# Nanobody mutations against a Gfo/Idh/MocA family protein

The target is a Gfo/Idh/MocA family protein from Alphaproteobacteria, possibly a single domain of it.

Target sequence: MTTWGLIGASTIAAEHMIGAFRSNGGQITSVLSADAERAERYAEAHGITRGMTSLEEMLADPGLDAVYISTTNEKHFAQAMAAIAAGKHVLCEKPLATTIGDA

The site spans two helices, one bearing Glu56, Glu57 and Ala60 and the other Ala85 and Ala86. It also includes the loop from Asp61 to Asp65 and the stretch from Gly87 to His89.

Starting nanobody: EVQLVESGGGLVQAGGSLRLSCAASGSIFSISTVGWYRQAPGKQRVVVASISPVDYRAYSNSVKGRFTISRDNAKNTVYLQMNSLKPEDTAVYYCWLKRMGGPPYWGQGTQVTVSS

Numbering is sequential along each chain and follows no antibody scheme. All structures and binding effects are computed estimates, untested by experiment. Each variant is made from and compared with the working design, the best so far, which changes only where stated.

## Variant 1

Q: The binder's Val54, in CDR2, rests against target Ala85. Would isoleucine in its place improve our hit?

A: No, the prediction is a lateral change. Isoleucine meets the same alanine, so its extra carbon seems to add little.

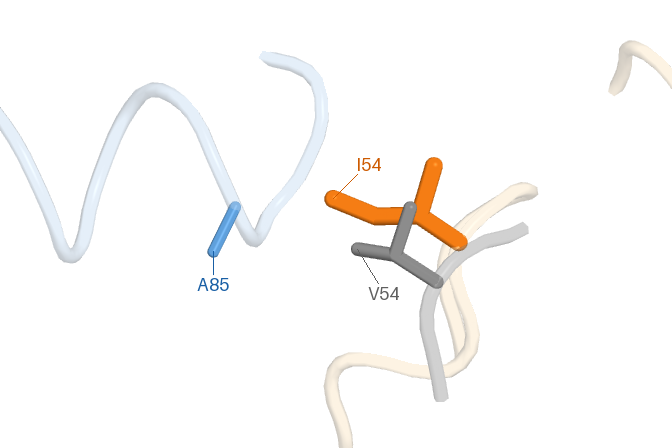
Isoleucine (orange, new) in place of Val54 (gray, old), with target Ala85 (blue). Here and below, any dashes link polar atoms that lie close in one sampled model; a bond that most other predictions lack is treated as absent in the text.

## Variant 2

Q: Thr33, in CDR1, grazes target Ala86 and Gly87. With valine in its place, is binding tightened or loosened?

A: Tightened, by the look of the model, and this becomes the working design. Val33 lies against target Pro62. Trading a hydroxyl for a methyl plausibly suits that nonpolar ring.

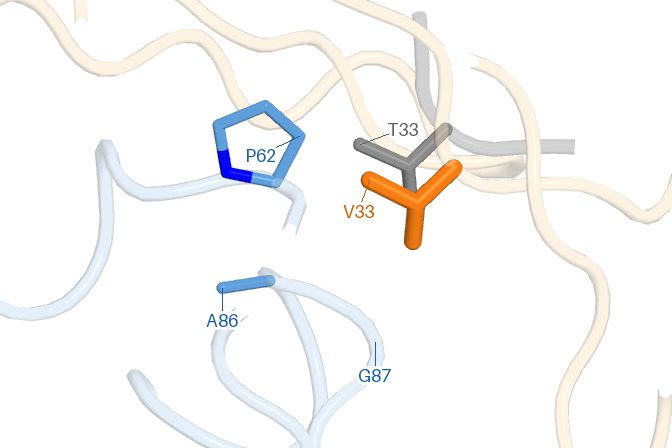
Valine in place of Thr33, with target Pro62, Ala86 and Gly87.

## Variant 3

Q: Ser52, in CDR2, hydrogen-bonds to the target's Ala85 backbone and touches Ala86. What does tyrosine in its place do to binding?

A: It greatly weakens predicted binding. No reliable pose emerges, probably because a large ring cannot fit where serine sits so close to the target backbone.

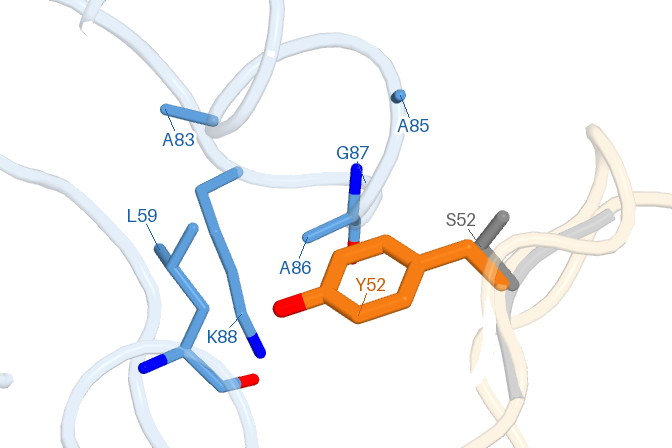
Tyrosine in place of Ser52, overlaid on the earlier pose, with target Ala85, Ala86 and Gly87.

## Variant 4

Q: In CDR3, Lys98 forms a salt bridge with target Asp65, while Gly101 has no steady partner. Would arginine in place of Lys98 and aspartate in place of Gly101 improve our hit?

A: No, a predicted setback. Arg98 keeps the bridge and hydrogen-bonds to the target's Pro62 backbone, while Asp101 touches and hydrogen-bonds to target His89. Binder Ala58 and Ser60 gain contact with target Glu56 and Glu57, respectively. These added contacts do not explain the decline.

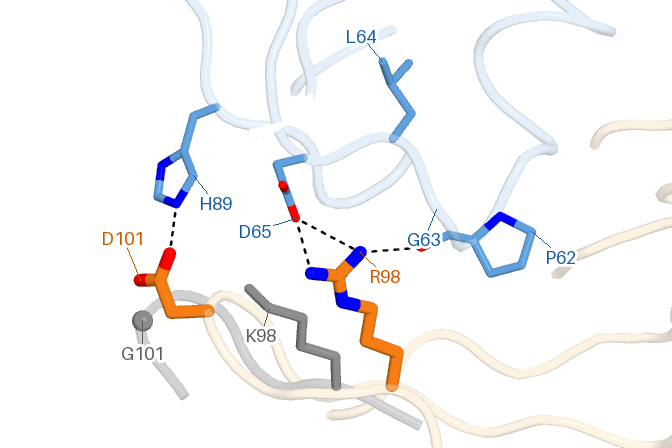
Arginine in place of Lys98 and aspartate in place of Gly101, with target Pro62, Asp65 and His89.

## Variant 5

Q: Binder Ser52 bonds to the target's Ala85 backbone and lies against Ala86. With asparagine in its place, is binding tightened or loosened?

A: Loosened, according to the model. The pose shifts, and Asn52 bonds to the Ala86 backbone instead. Binder Met100 reaches target Asp65 and binder Gly101 makes a backbone hydrogen bond with target Met1, but the binder's Val47 and Val54 lose their contacts. The longer side chain may push the nanobody out of register.

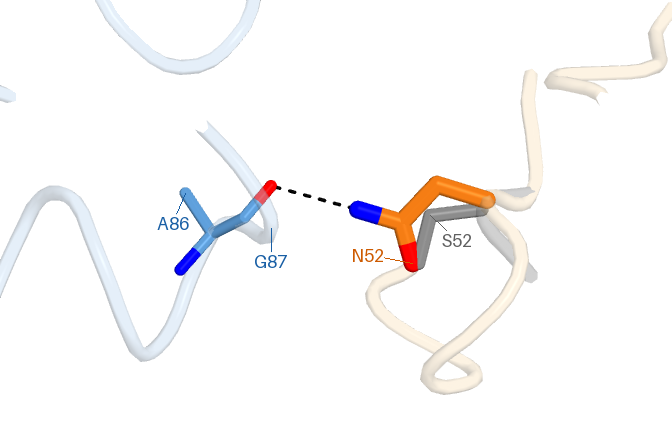
Asparagine in place of Ser52, the old binder overlaid on the new pose, with target Ala86 and Gly87.

## Variant 6

Q: Binder Gly35 grazes target Pro62, Val54 touches target Ala85, and the Tyr59 backbone hydrogen-bonds to target Glu56. What do phenylalanine in place of Gly35, threonine in place of Val54 and serine in place of Tyr59 do to binding?

A: They sharply weaken predicted binding, leaving no trustworthy pose. Phenylalanine may crowd Pro62, but no single mutation can be blamed.

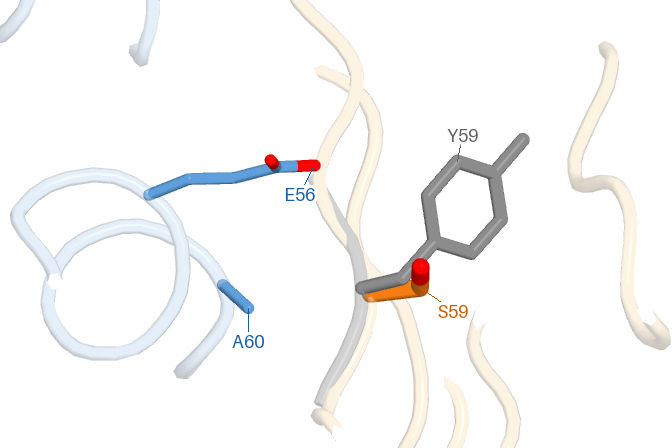
Serine in place of Tyr59, overlaid on the earlier pose, with target Glu56 and Ala60.

## Variant 7

Q: Tyr59, in CDR2, bonds to target Glu56 through its backbone. Would lysine in its place improve our hit?

A: No, the model indicates a setback. The backbone bond survives, and Glu56 gains packing with binder Ala58 while losing it with binder Lys64. Tyrosine may help position its neighbors, so a side chain can matter even when the backbone makes the contact.

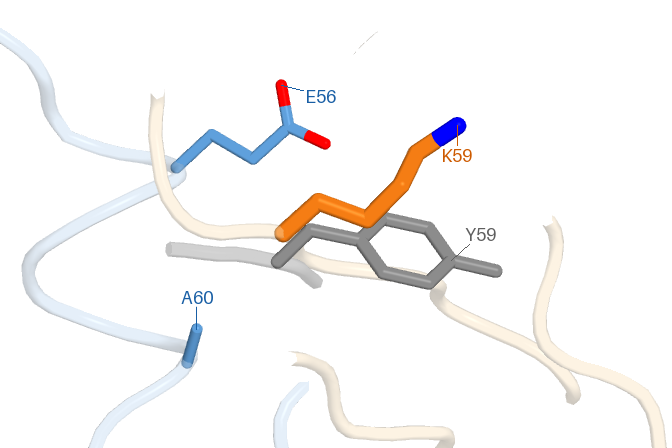
Lysine in place of Tyr59, with target Glu56 and Ala60.

## Variant 8

Q: Tyr56, in CDR2, covers target Ala85 and Ala86. With valine in its place, is binding tightened or loosened?

A: Much loosened in the prediction, with no dependable pose. Small alanines offer a shallow surface that a broad ring can cover, and valine is probably too short to do so.

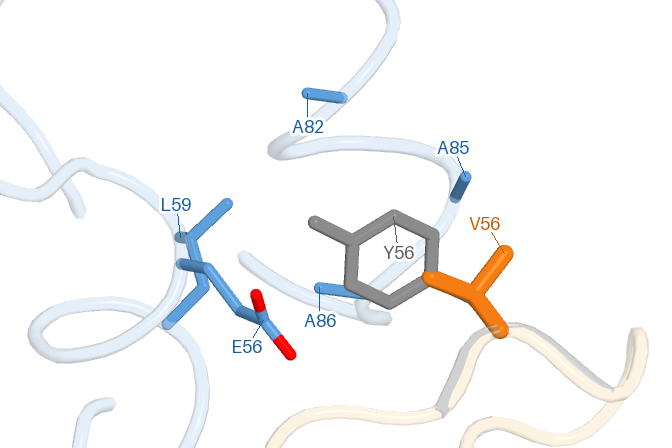
Valine in place of Tyr56, overlaid on the earlier pose, with target Ala82, Ala85 and Ala86.

## Variant 9

Q: In CDR2, Ser50 bonds to the target's Ala60 backbone and touches Pro62. Binder Tyr56 covers the alanine pair, and Tyr59 bonds to target Glu56. What do asparagine in place of Ser50, arginine in place of Tyr56 and lysine in place of Tyr59 do to binding?

A: They weaken modeled binding. The nanobody adopts a different pose, where Asn50 touches target Ala86 and bonds to its backbone, while Arg56 and Lys59 have no steady partners. The lost contacts likely matter, though their effects cannot be separated.

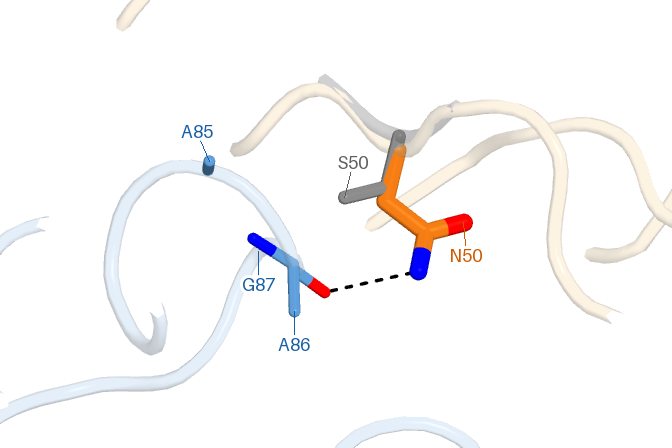
Asparagine in place of Ser50, the old binder overlaid on the new pose, with target Ala85, Ala86 and Gly87.

## Variant 10

Q: Binder Gly35 skims target Pro62, while Ser52 and Tyr59 bond to target Ala85 and Glu56. Would aspartate in place of Gly35, isoleucine in place of Ser52 and phenylalanine in place of Tyr59 improve our hit?

A: No, a large predicted setback, and the nanobody cannot be placed reliably. Added bulk at position 52 is a suspect, as is a charge beside proline, but neither is isolated here.

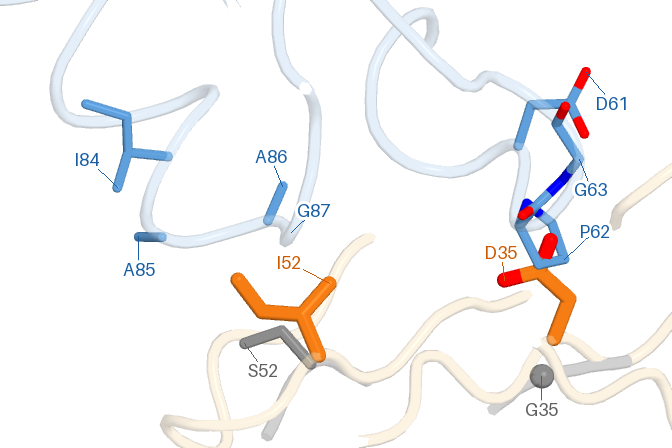
Isoleucine in place of Ser52 and aspartate in place of Gly35, overlaid on the earlier pose, with target Pro62, Ala85 and Ala86.

## Variant 11

Q: In CDR3, Lys98 pairs with target Asp65, while Gly101 and Pro104 lack steady contacts. With arginine in place of Lys98, aspartate in place of Gly101 and leucine in place of Pro104, is binding tightened or loosened?

A: Tightened, the model suggests, and all three mutations enter the working design. The contacts gained in variant 4 return, binder Asn61 loses its packing against target Glu57, and Leu104 settles against target Pro62. Only the leucine separates this from variant 4, so it makes the difference, probably through nonpolar contact or by freeing the loop from proline's constraint.

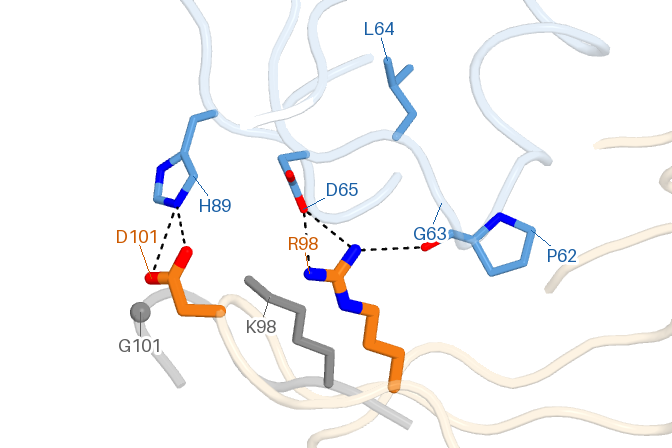
Arginine in place of Lys98 and aspartate in place of Gly101, with target Pro62, Asp65 and His89.

## Variant 12

Q: Asp55, in CDR2, has no lasting contact with the target. What does leucine in its place do to binding?

A: Nothing notable; predicted binding holds steady. Leucine finds no partner either, which likely explains why such different chemistry is tolerated.

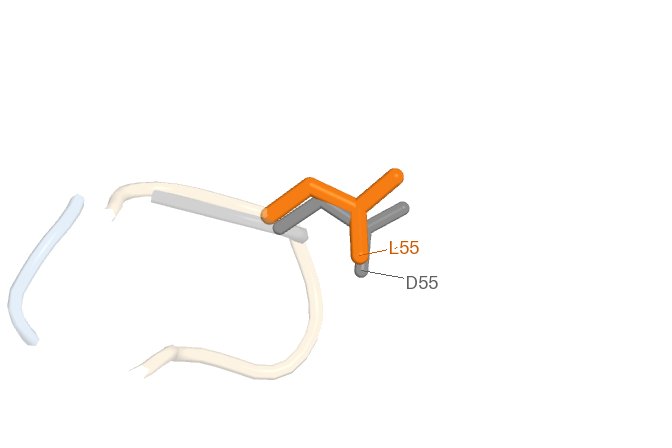
Leucine in place of Asp55, with no target residue near enough to draw.

## Variant 13

Q: Binder Arg98 bonds to the target's Pro62 backbone and forms a salt bridge with Asp65. Would leucine in its place improve our hit?

A: No, a major computed setback, with no credible pose. Leucine lacks the positive charge that both lysine and arginine offer Asp65, which probably removes an anchor.

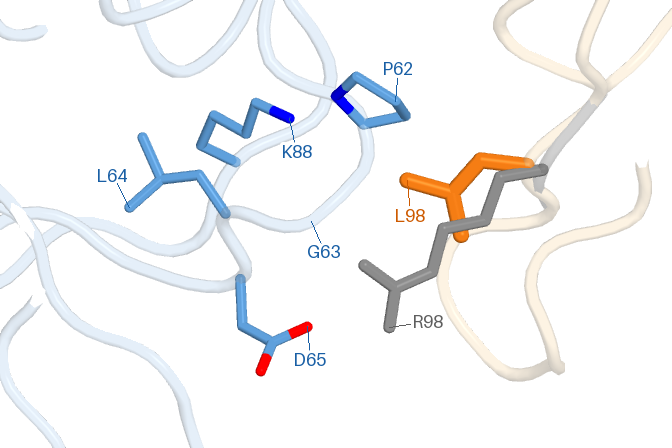
Leucine in place of Arg98, overlaid on the earlier pose, with target Pro62 and Asp65.

## Variant 14

Q: Binder Val54 still touches target Ala85. With isoleucine in its place in the current working design, is binding tightened or loosened?

A: Seemingly neither, by the prediction. As in variant 1, isoleucine keeps the same contact, suggesting that either branched side chain serves.

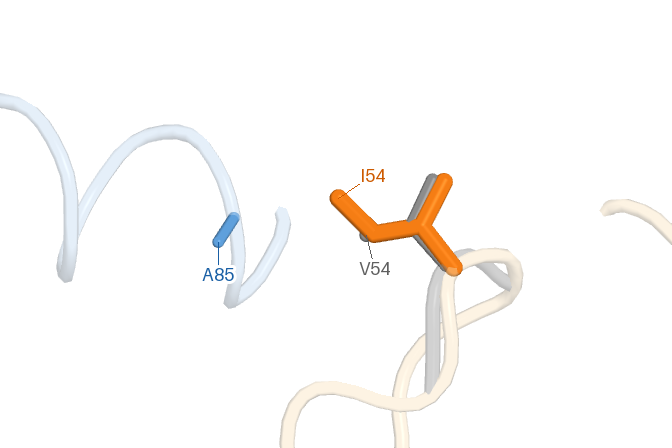
Isoleucine in place of Val54, with target Ala85.

## Variant 15

Q: Binder Val54 meets target Ala85, Trp96 leans on target Pro62, and Arg98 engages target Pro62 and Asp65. What do glycine in place of Val54, leucine in place of Trp96 and proline in place of Arg98 do to binding?

A: They severely weaken computed binding, and the pose is uncertain. Losing the salt bridge could suffice, given variant 13, but reduced packing and a constrained backbone may contribute.

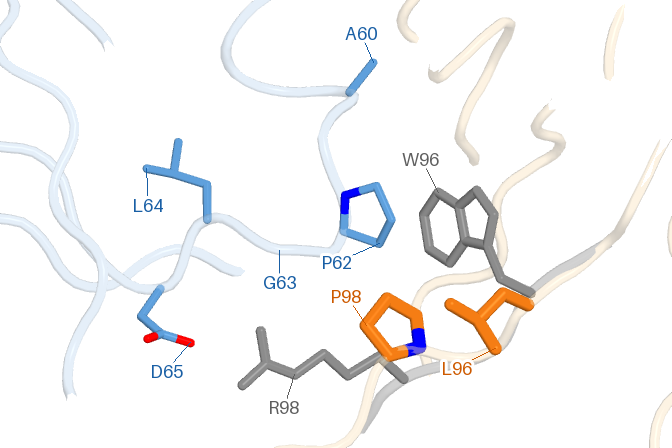
Proline in place of Arg98 and leucine in place of Trp96, overlaid on the earlier pose, with target Pro62 and Asp65.

## Variant 16

Q: In the current working design, Val33 only brushes target Ala86 and Gly87, and Val54 touches target Ala85. Would asparagine in place of Val33 and isoleucine in place of Val54 improve our hit?

A: Yes, a predicted improvement, and both mutations are carried forward. Asn33 hydrogen-bonds to the Ala86 backbone, while Ile54 stays against Ala85. Isoleucine alone is neutral, so asparagine likely supplies the gain, its amide making a bond that valine cannot and the shorter threonine does not.

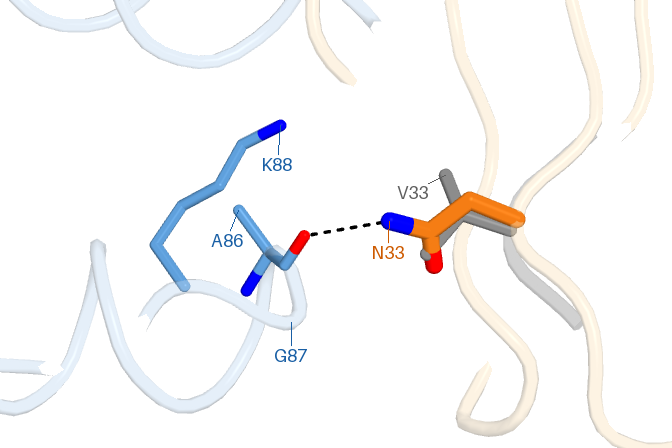
Asparagine in place of Val33, with target Ala86, Gly87 and Lys88.

## Variant 17

Q: In CDR2, Ser50 touches target Ala60, Ser52 bonds to target Ala85, and Ala58 sits against target Glu56 and Ala60. With aspartate in place of Ser50, alanine in place of Ser52 and phenylalanine in place of Ala58, is binding tightened or loosened?

A: Greatly loosened in the model, which finds no convincing pose. Negative charge near an acidic surface, a lost hydroxyl and added bulk are all possible causes.

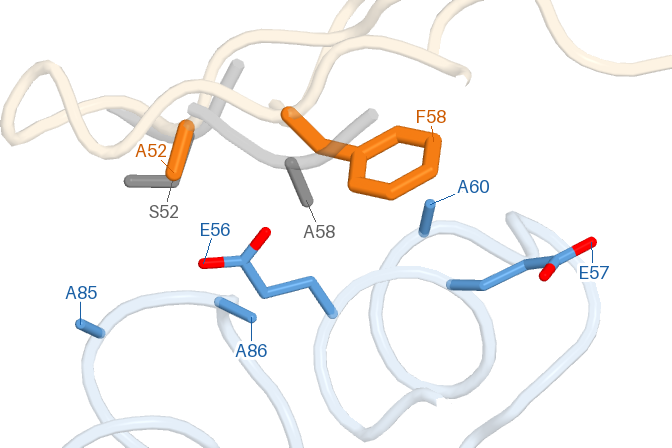
Phenylalanine in place of Ala58 and alanine in place of Ser52, with target Glu56, Ala60 and Ala85.

## Variant 18

Q: Binder Tyr56 covers target Ala82, Ala85 and Ala86. Binder Ala58 touches target Glu56 and Ala60, and Tyr59 bonds to that glutamate. What do aspartate in place of Tyr56, threonine in place of Ala58 and phenylalanine in place of Tyr59 do to binding?

A: They weaken predicted binding drastically, leaving no reliable pose. Replacing the ring over the alanines with a short, charged group is a plausible cause, consistent with variant 8, though the other mutations may share the blame.

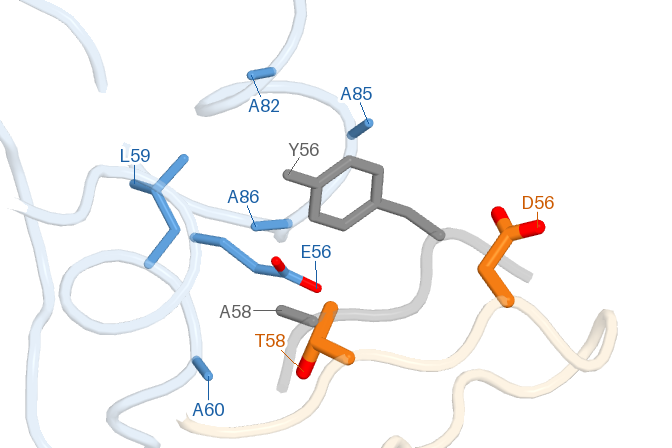
Aspartate in place of Tyr56 and threonine in place of Ala58, with target Glu56, Ala60, Ala82, Ala85 and Ala86.

## What this target wants

The best design is variant 16, predicted to be far better than the start, with a confidently modeled interface. It carries Asn33, Ile54, Arg98, Asp101 and Leu104.

Final sequence: EVQLVESGGGLVQAGGSLRLSCAASGSIFSISNVGWYRQAPGKQRVVVASISPIDYRAYSNSVKGRFTISRDNAKNTVYLQMNSLKPEDTAVYYCWLRRMDGPLYWGQGTQVTVSS

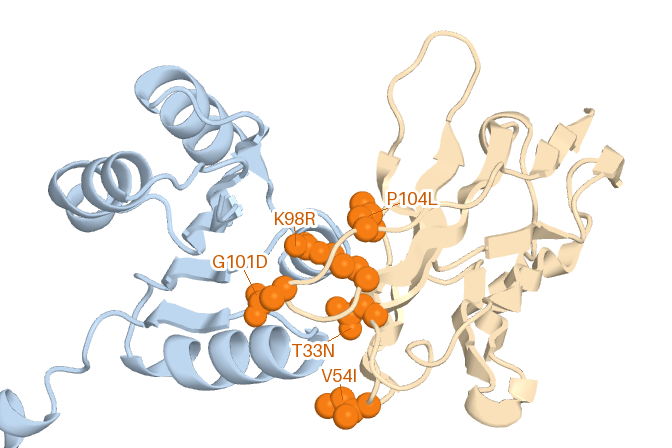
The final complex, with the target pale blue, the binder pale orange and side chains that differ from the start as orange spheres.

At the target's alanine-rich helix, the predictions favor a broad ring at binder position 56, with Ser52 and Asn33 hydrogen-bonding to the backbone. Position 54 accepts valine or isoleucine, and position 55 accepts aspartate or leucine.

Around target Pro62, they favor nonpolar contact from binder Tyr37, Trp96 and Leu104, along with a positive side chain at 98 for target Asp65. Binder Met100 and Asp101 reach target His89, although the Arg98 and Asp101 pair comes out ahead only alongside Leu104. At the other helix, the favored design keeps small residues at 50 and 58, tyrosine at 59, and Lys64 paired with target Glu56.

The predictions argue against enlarging Ser52, shrinking Tyr56, putting lysine at 59 or removing the charge at 98. Bulk or charge at 35, 50 and 58 also looks risky, though that evidence comes only from combined mutations.